The target is a PD-(D/E)XK nuclease domain-containing protein from Caldicellulosiruptor.

Target sequence: MSPGGRGTRTGRVHEKLIKQALLEDCGEDFEEQVVVGNDLFGNKYKADFVLNDEIIISAKWQQTRGTAEQKIVYEIITLVKILKENPKYKKAYIIISGTGYTKKAKDFYLNQKHVEYIKEGNLVEIISFEDFVKRSNLKLL

Starting minibinder sequence: LKERAERKLERLERLLDRAETAGMAELGRILAEVARVGREFLEVAEEADARPEMTEEDIQAMARWPIGIMKRYTEQDQRYLRMVRRALGQ

Structure prediction before any mutation:
Amino acid sequence: MSPGGRGTRTGRVHEKLIKQALLEDCGEDFEEQVVVGNDLFGNKYKADFVLNDEIIISAKWQQTRGTAEQKIVYEIITLVKILKENPKYKKAYIIISGTGYTKKAKDFYLNQKHVEYIKEGNLVEIISFEDFVKRSNLKLL
Amino acid sequence: LKERAERKLERLERLLDRAETAGMAELGRILAEVARVGREFLEVAEEADARPEMTEEDIQAMARWPIGIMKRYTEQDQRYLRMVRRALGQ
């Protein structure tokens, strides 16, 4: 959960837009804020959305530069672990948006280059917000 | 900031209006611009959401407008892909 309330929270509009697309395109076939397993260190991992009880969706908005792009690697590995330990989940999407990701980071992740370095990394697909919207609208999630 | 977000949405609507009658080359350029302006809208809207004076109603309004725009974008992107496939003989 992001620190602070509305005035200090980042990514709330991004998350609301993702939710609105899911409501419009998938109706009641998704849930929000679902504990789907544990991260690499044993803490509960809560997914932003789960679609059809099978697809994990994580929304990652970053406005300012920082360590956010490095944290995506940790998120990928965590999601691979969760997917392997909980076979009802078939894949995960990480949706990255905002100016806090460098062009090189976006190029690396959006072209799925993590698959070259992370065993079973293909279970986690990193997509842009606009790609998510198209996939949702076309029912290709 | 609210007004800036609204102007971005209005620009997106105008771009999509033009897209409906555009040929392949113009449609490609318009869709690239729609994507760029859409990202700008999201940045402005997220900045606005961080402001204490923004109400939940304001945030909901900013979330509702883009749904139709996103559907129109998807439709025009599909039309563009069909034009490209036809040009390639597929």

All structures and outcomes here are computed predictions, not laboratory measurements.

D49Q+I59Y changes binder Asp49, which touches target Val13 and forms a salt bridge with Arg12, and binder Ile59, which rests against target Lys16. The mutant's predicted affinity comes out far behind that of the reference, the best design so far, here the starting sequence. No reliable pose emerges; a lost charge pair or crowding by tyrosine could be responsible. Substitutions carry forward only when a mutant beats the reference, so both are dropped.

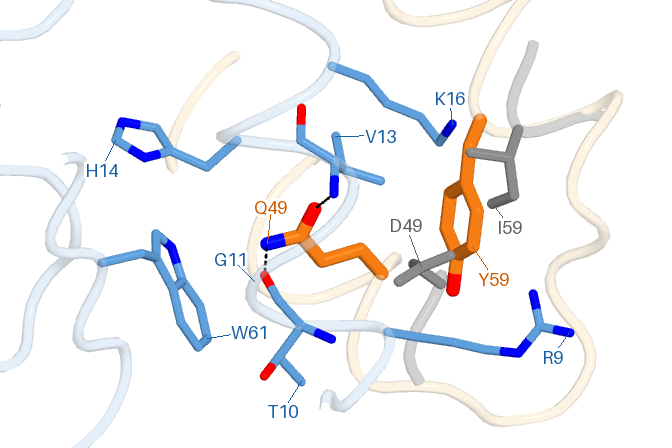
D49Q+I59Y near target Val13 and Lys16, with old side chains gray, new ones orange and target residues blue. Here and below, any dashes link polar atoms that lie close in one sampled model; the text follows the consensus of the predictions, so the two can differ.

R39K+E46D alters binder helix 2, where Arg39 pairs with target Glu130 and Glu46 hydrogen-bonds to the backbone of target Arg12, Val13 and His14. This mutant is expected to bind far more weakly than the reference, and its placement is uncertain. Both charges are conserved, which suggests that geometry matters: aspartate may be too short to reach the backbone.

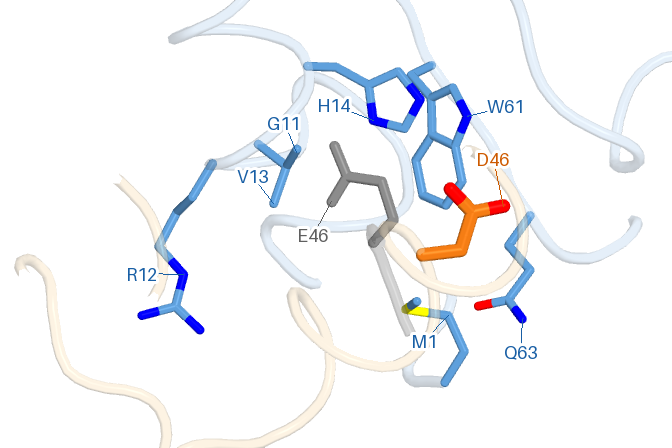
E46D beside target Gly11, Arg12, Val13 and His14.

D49A+A50I replaces binder Asp49, the partner of target Arg12, and binder Ala50, which grazes target Arg6 and Gly7. Modeling suggests that the binder loses affinity. It shifts so that both new residues meet target Arg9, while the salt bridges to target Arg12 and Glu130 disappear and binder Leu42 leaves target His14 and Trp61. The new contacts apparently do not repay those losses.

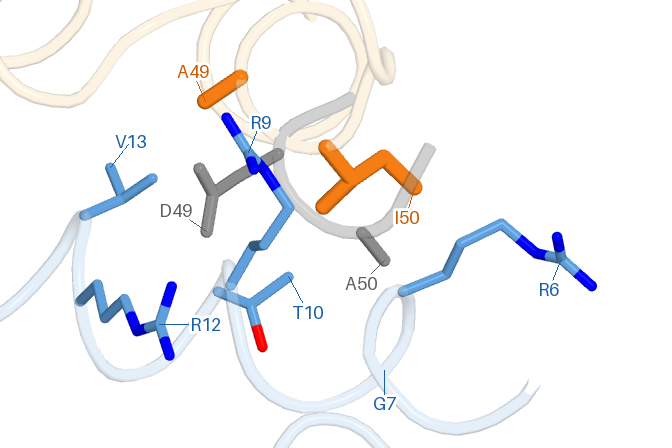
D49A+A50I with target Arg6, Arg9 and Arg12.

L42A+M70F changes binder Leu42, nestled against target Val13, His14 and Trp61, and binder Met70, which lies on target Phe129 and Val133. The bottom line is much poorer predicted binding, with no dependable pose. Alanine may leave a cavity, and a rigid ring may fit badly where flexible methionine sits.

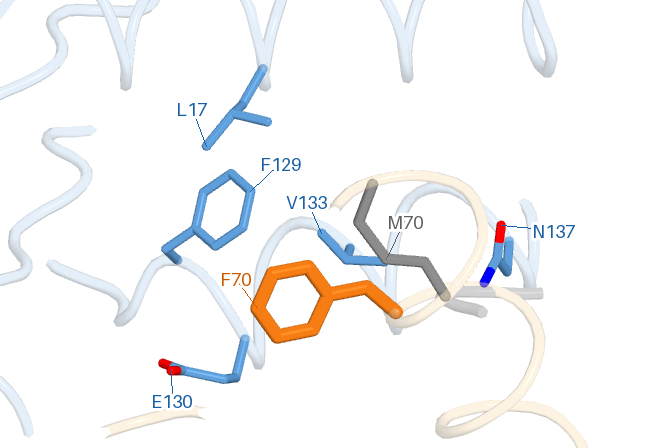
M70F among target Leu17, Phe129 and Val133.

L42K+M54L puts a charge at binder Leu42, beside target Val13, His14 and Trp61, and changes binder Met54, a loop residue without steady contact. The pair likely leaves complex formation about unaffected in the model. In a shifted pose, binder Lys42 takes over from Arg39 as the partner of target Glu130, and the backbone of binder Leu54 hydrogen-bonds to target Arg12. These polar contacts may offset the lost packing. The reference stays.

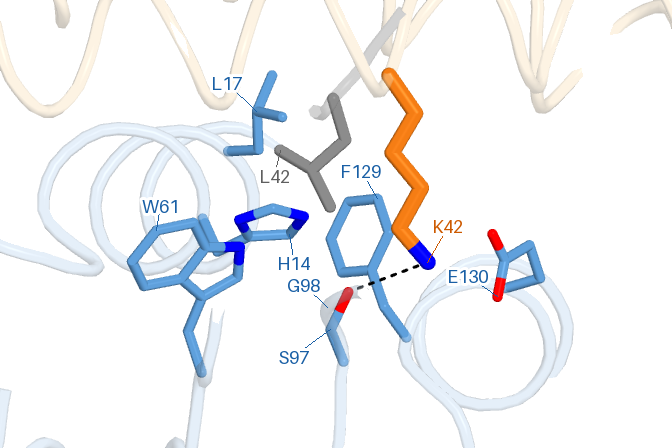
L42K with target His14, Trp61 and Glu130.

A50Y+Q78T alters binder Ala50, at the fringe of target Arg6 and Gly7, and binder Gln78, which leans on target Leu138. Set against the reference, predicted affinity falls far behind. The model cannot place this mutant with confidence, so tyrosine's bulk and threonine's shorter reach both remain possible causes.

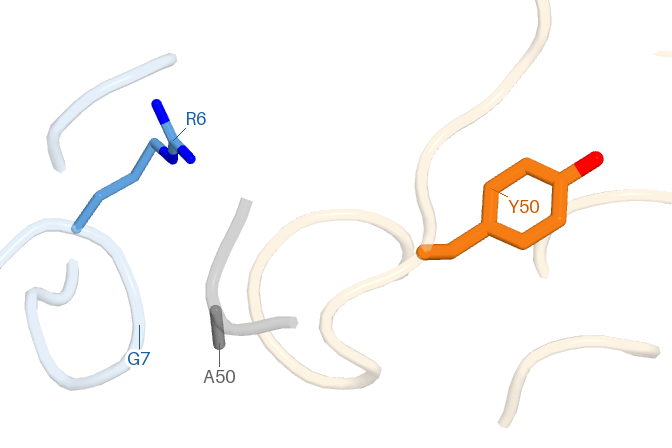
A50Y laid onto the reference pose, near target Arg6 and Gly7.

A50L+K71T changes the same lightly engaged alanine and binder Lys71, which touches target Glu24 and forms a salt bridge with Asp25. Binding is expected to be far weaker than for the reference. No trustworthy pose results, but removing a positive charge beside two acidic residues is a plausible cost.

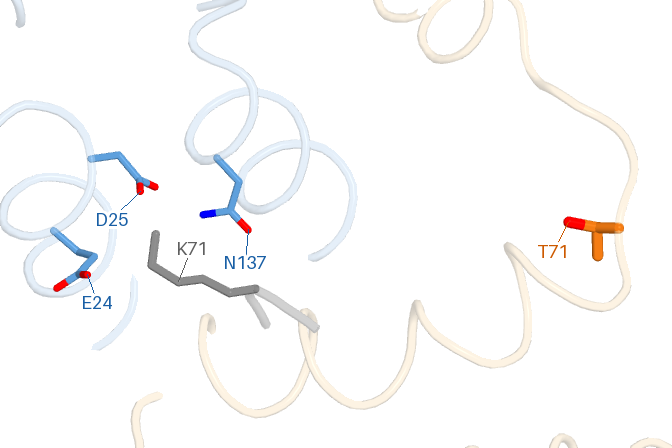
K71T laid onto the reference pose, beside target Glu24 and Asp25.

L42F+A50M enlarges binder Leu42, on target Val13, His14 and Trp61, and binder Ala50, near target Arg6. Modeling suggests that the binder roughly retains its affinity, and neither substitution is kept. The ring meets target His14, Leu17 and Phe129, the methionine only brushes target Thr10 and Arg12, and the salt bridge to target Glu130 is lost. This patch seems to accept an aromatic ring by trading one set of contacts for another.

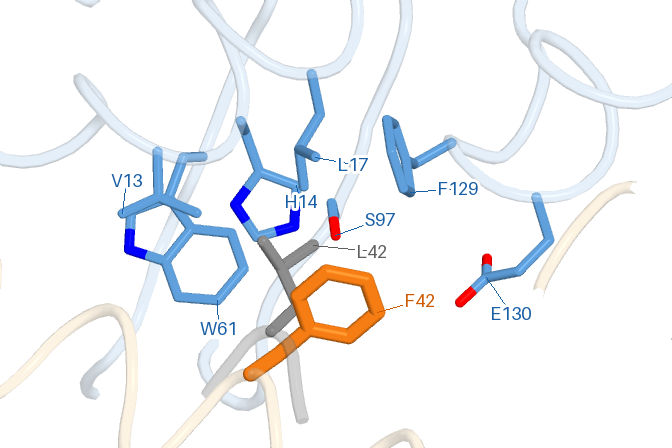
L42F among target His14, Leu17, Trp61 and Phe129.

A50L+I67Y combines leucine at the peripheral binder Ala50 with a change at binder Ile67, which lies against target Gln20 and Glu24. The predicted bottom line is much poorer binding, without a settled pose. Tyrosine may crowd the target helix, although A50L could equally be at fault.

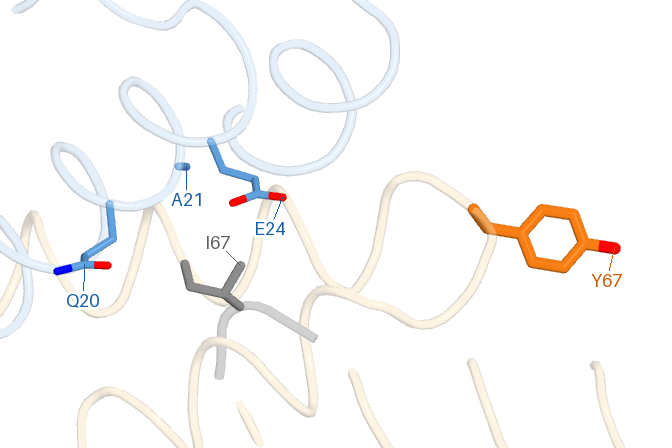
I67Y laid onto the reference pose, by target Gln20, Ala21 and Glu24.

A45I+K71A changes binder Ala45, which touches target Val13, and binder Lys71, which faces target Glu24 and Asp25. The pair is predicted to strongly disfavor complex formation, and the bound arrangement is unresolved. Isoleucine may be too large for the gap. Both mutants lacking Lys71 fare badly, which hints that its charge matters, though neither isolates it.

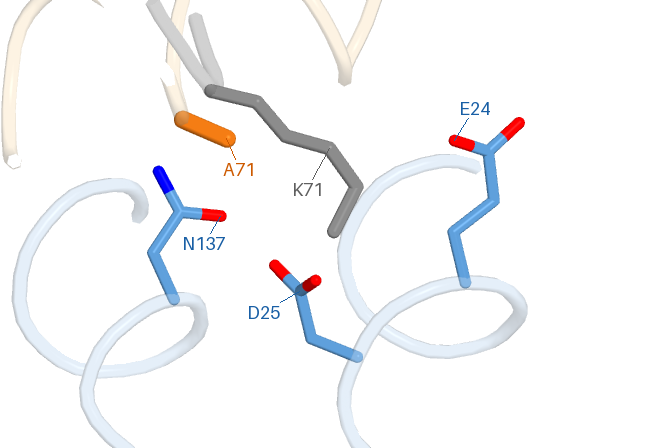
K71A with target Glu24, Asp25 and Asn137.

M62R+M70E puts charges at binder Met62, which skims target Leu17, and binder Met70, on target Phe129 and Val133. Computed affinity comes out far behind the reference, with no credible pose. A likely reason is the cost of stripping water from charged groups next to nonpolar side chains.

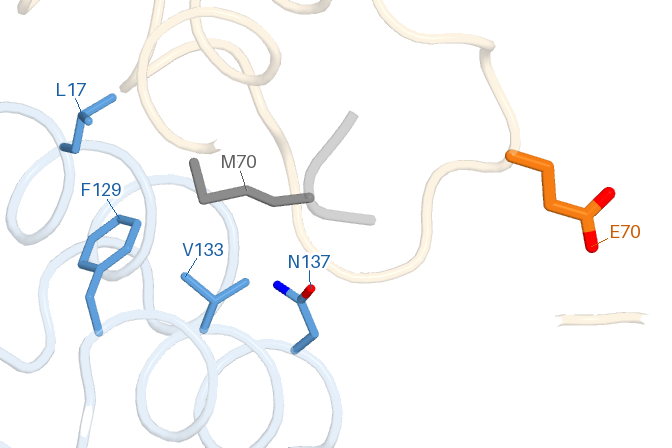
M70E laid onto the reference pose, near target Leu17, Phe129 and Val133.

A50W+M54Y places aromatic rings at binder Ala50, only just in reach of target Arg6 and Gly7, and binder Met54, which has no stable partner. The mutant is expected to show far weaker binding than the reference. It has no reliable pose, and the sparse original contacts do not explain the drop.

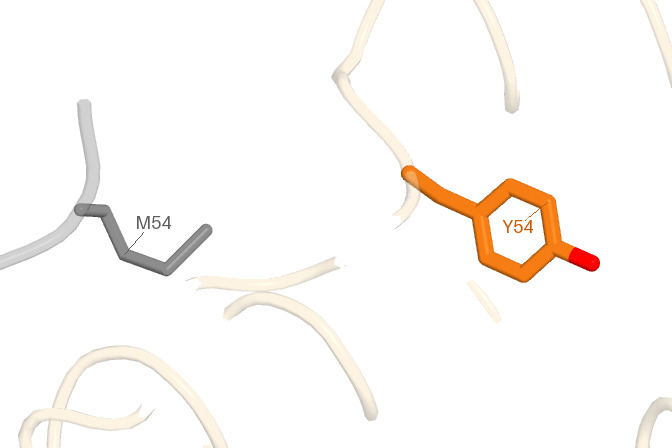
M54Y laid onto the reference pose, with no target residue close enough to draw.

A35L+P52G changes binder Ala35, on helix 2 without steady target contact, and binder Pro52, a loop residue that grazes target Arg6. Modeling suggests a large gain in affinity, and this mutant becomes the reference. Binder Leu35 now lies against target Glu130, while binder Gly52 makes no lasting contact. Hydrogen bonds appear from binder Glu43 to the backbone of target Thr99 and from the backbone of binder Met54 to target Arg12, though helix 3 loses some packing. Leucine may extend the interface and glycine may let the loop settle, but their contributions cannot be separated.

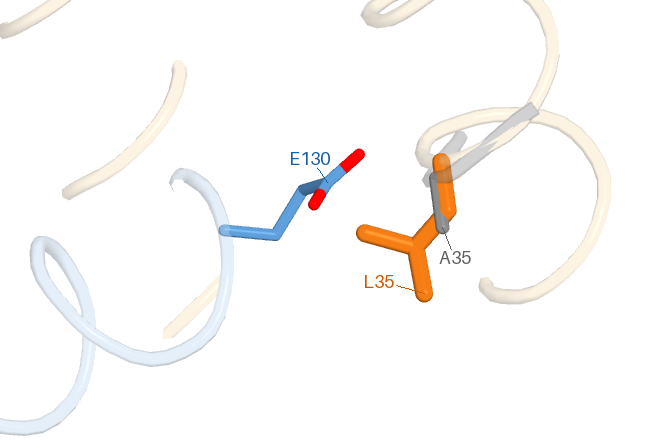
A35L beside target Glu130.

E46T+M70H replaces binder Glu46, now hydrogen-bonded to the target backbone from Gly11 to His14, and binder Met70, now against target Glu130 and Val133. The bottom line is much poorer predicted binding than for the new reference. Threonine keeps only target Trp61, and histidine only target Val133. Backbone NH groups at the start of a helix suit a carboxylate, so losing that cap probably accounts for part of the drop.

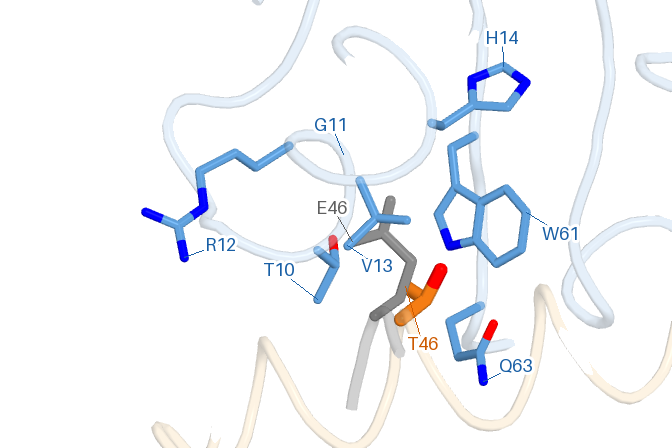
E46T with target Gly11, Arg12, Val13, His14 and Trp61.

L42Y+E46I alters binder Leu42, on target Val13, His14 and Trp61, along with the backbone-binding Glu46. In the model, the pair strongly disfavors complex formation. Tyrosine hydrogen-bonds to target His14 and Ser97 and touches Leu17 and Phe129. Isoleucine still meets target Val13 and Trp61, but its side chain cannot form hydrogen bonds. Even with tyrosine's added contacts, packing seems a poor replacement for the glutamate cap.

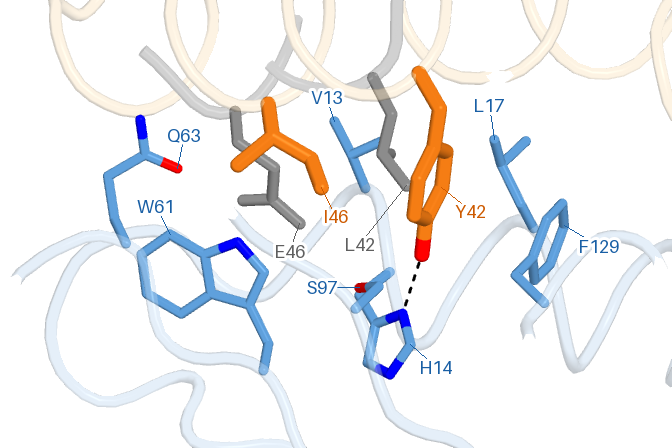
L42Y+E46I among target Val13, His14, Trp61 and Ser97.

G38V+P66A changes binder Gly38, which has no steady contact, and binder Pro66, which rests on target Leu17. Predicted affinity comes out ahead, and the mutant becomes the reference. Binder Val38 and Leu42 both reach target Phe129, while binder Ala66 keeps the contact with target Leu17 and is joined there by binder Ala63. Fuller nonpolar packing may help, as may removing glycine and proline from helices; neither substitution is tested alone.

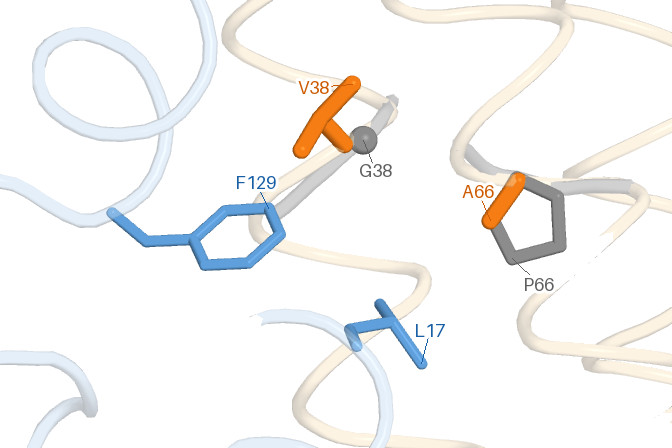
G38V+P66A with target Leu17 and Phe129.

R64S+I67W changes binder Arg64, against target Gln20, and binder Ile67, now seated among target Leu17, Gln20, Ala21 and Val133. The mutant is expected to bind more weakly than the reference. Serine hardly reaches target Gln20, and tryptophan trades target Leu17 and Val133 for Glu24 and Asp25, while binder Lys71 loses its salt bridge to target Glu24. The ring may be too large for the nonpolar recess.

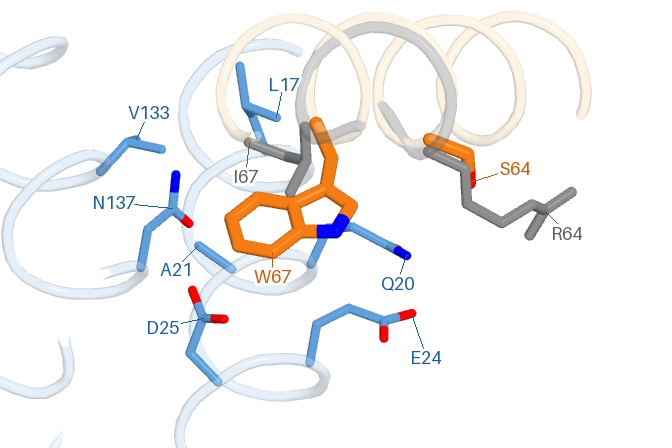
R64S+I67W near target Gln20, Ala21, Glu24 and Asp25.

The best design overall carries A35L+G38V+P52G+P66A. It has a confidently modeled interface and is predicted to bind far better than the start.

Final sequence: LKERAERKLERLERLLDRAETAGMAELGRILAEVLRVVREFLEVAEEADARGEMTEEDIQAMARWAIGIMKRYTEQDQRYLRMVRRALGQ

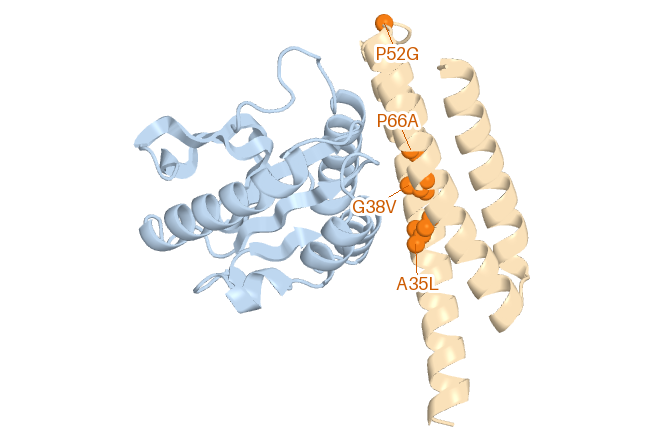
The final complex, with the target pale blue, the binder pale orange and side chains that differ from the start as orange spheres.

The predictions favor a binder with glutamate at position 46, capping the target backbone at Arg12 to His14, next to a nonpolar center. There, binder Val38 and Leu42 cover target Phe129 and Trp61, while binder Ala63, Ala66, Ile67 and Met70 cover target Leu17 and Val133. Complementary charges ring this center: binder Asp49 and Glu56 face target Arg12 and Lys16, binder Lys71 faces target Glu24 and Asp25, and binder Arg39 and Asp77 pair with target Glu130 and Lys134, respectively. On the binder, Leu35 with Gly52 and Val38 with Ala66 are favored as pairs, and position 42 tolerates phenylalanine or lysine in the combinations tried.

Since every mutant carries two substitutions, the cautions about single binder positions are inferences. The predictions argue against shortening or neutralizing Glu46, removing the charge of Asp49 or Lys71, putting large rings at position 67, or replacing Met70 with a ring or an acid. No mutant with a larger residue at position 50 brings a predicted gain.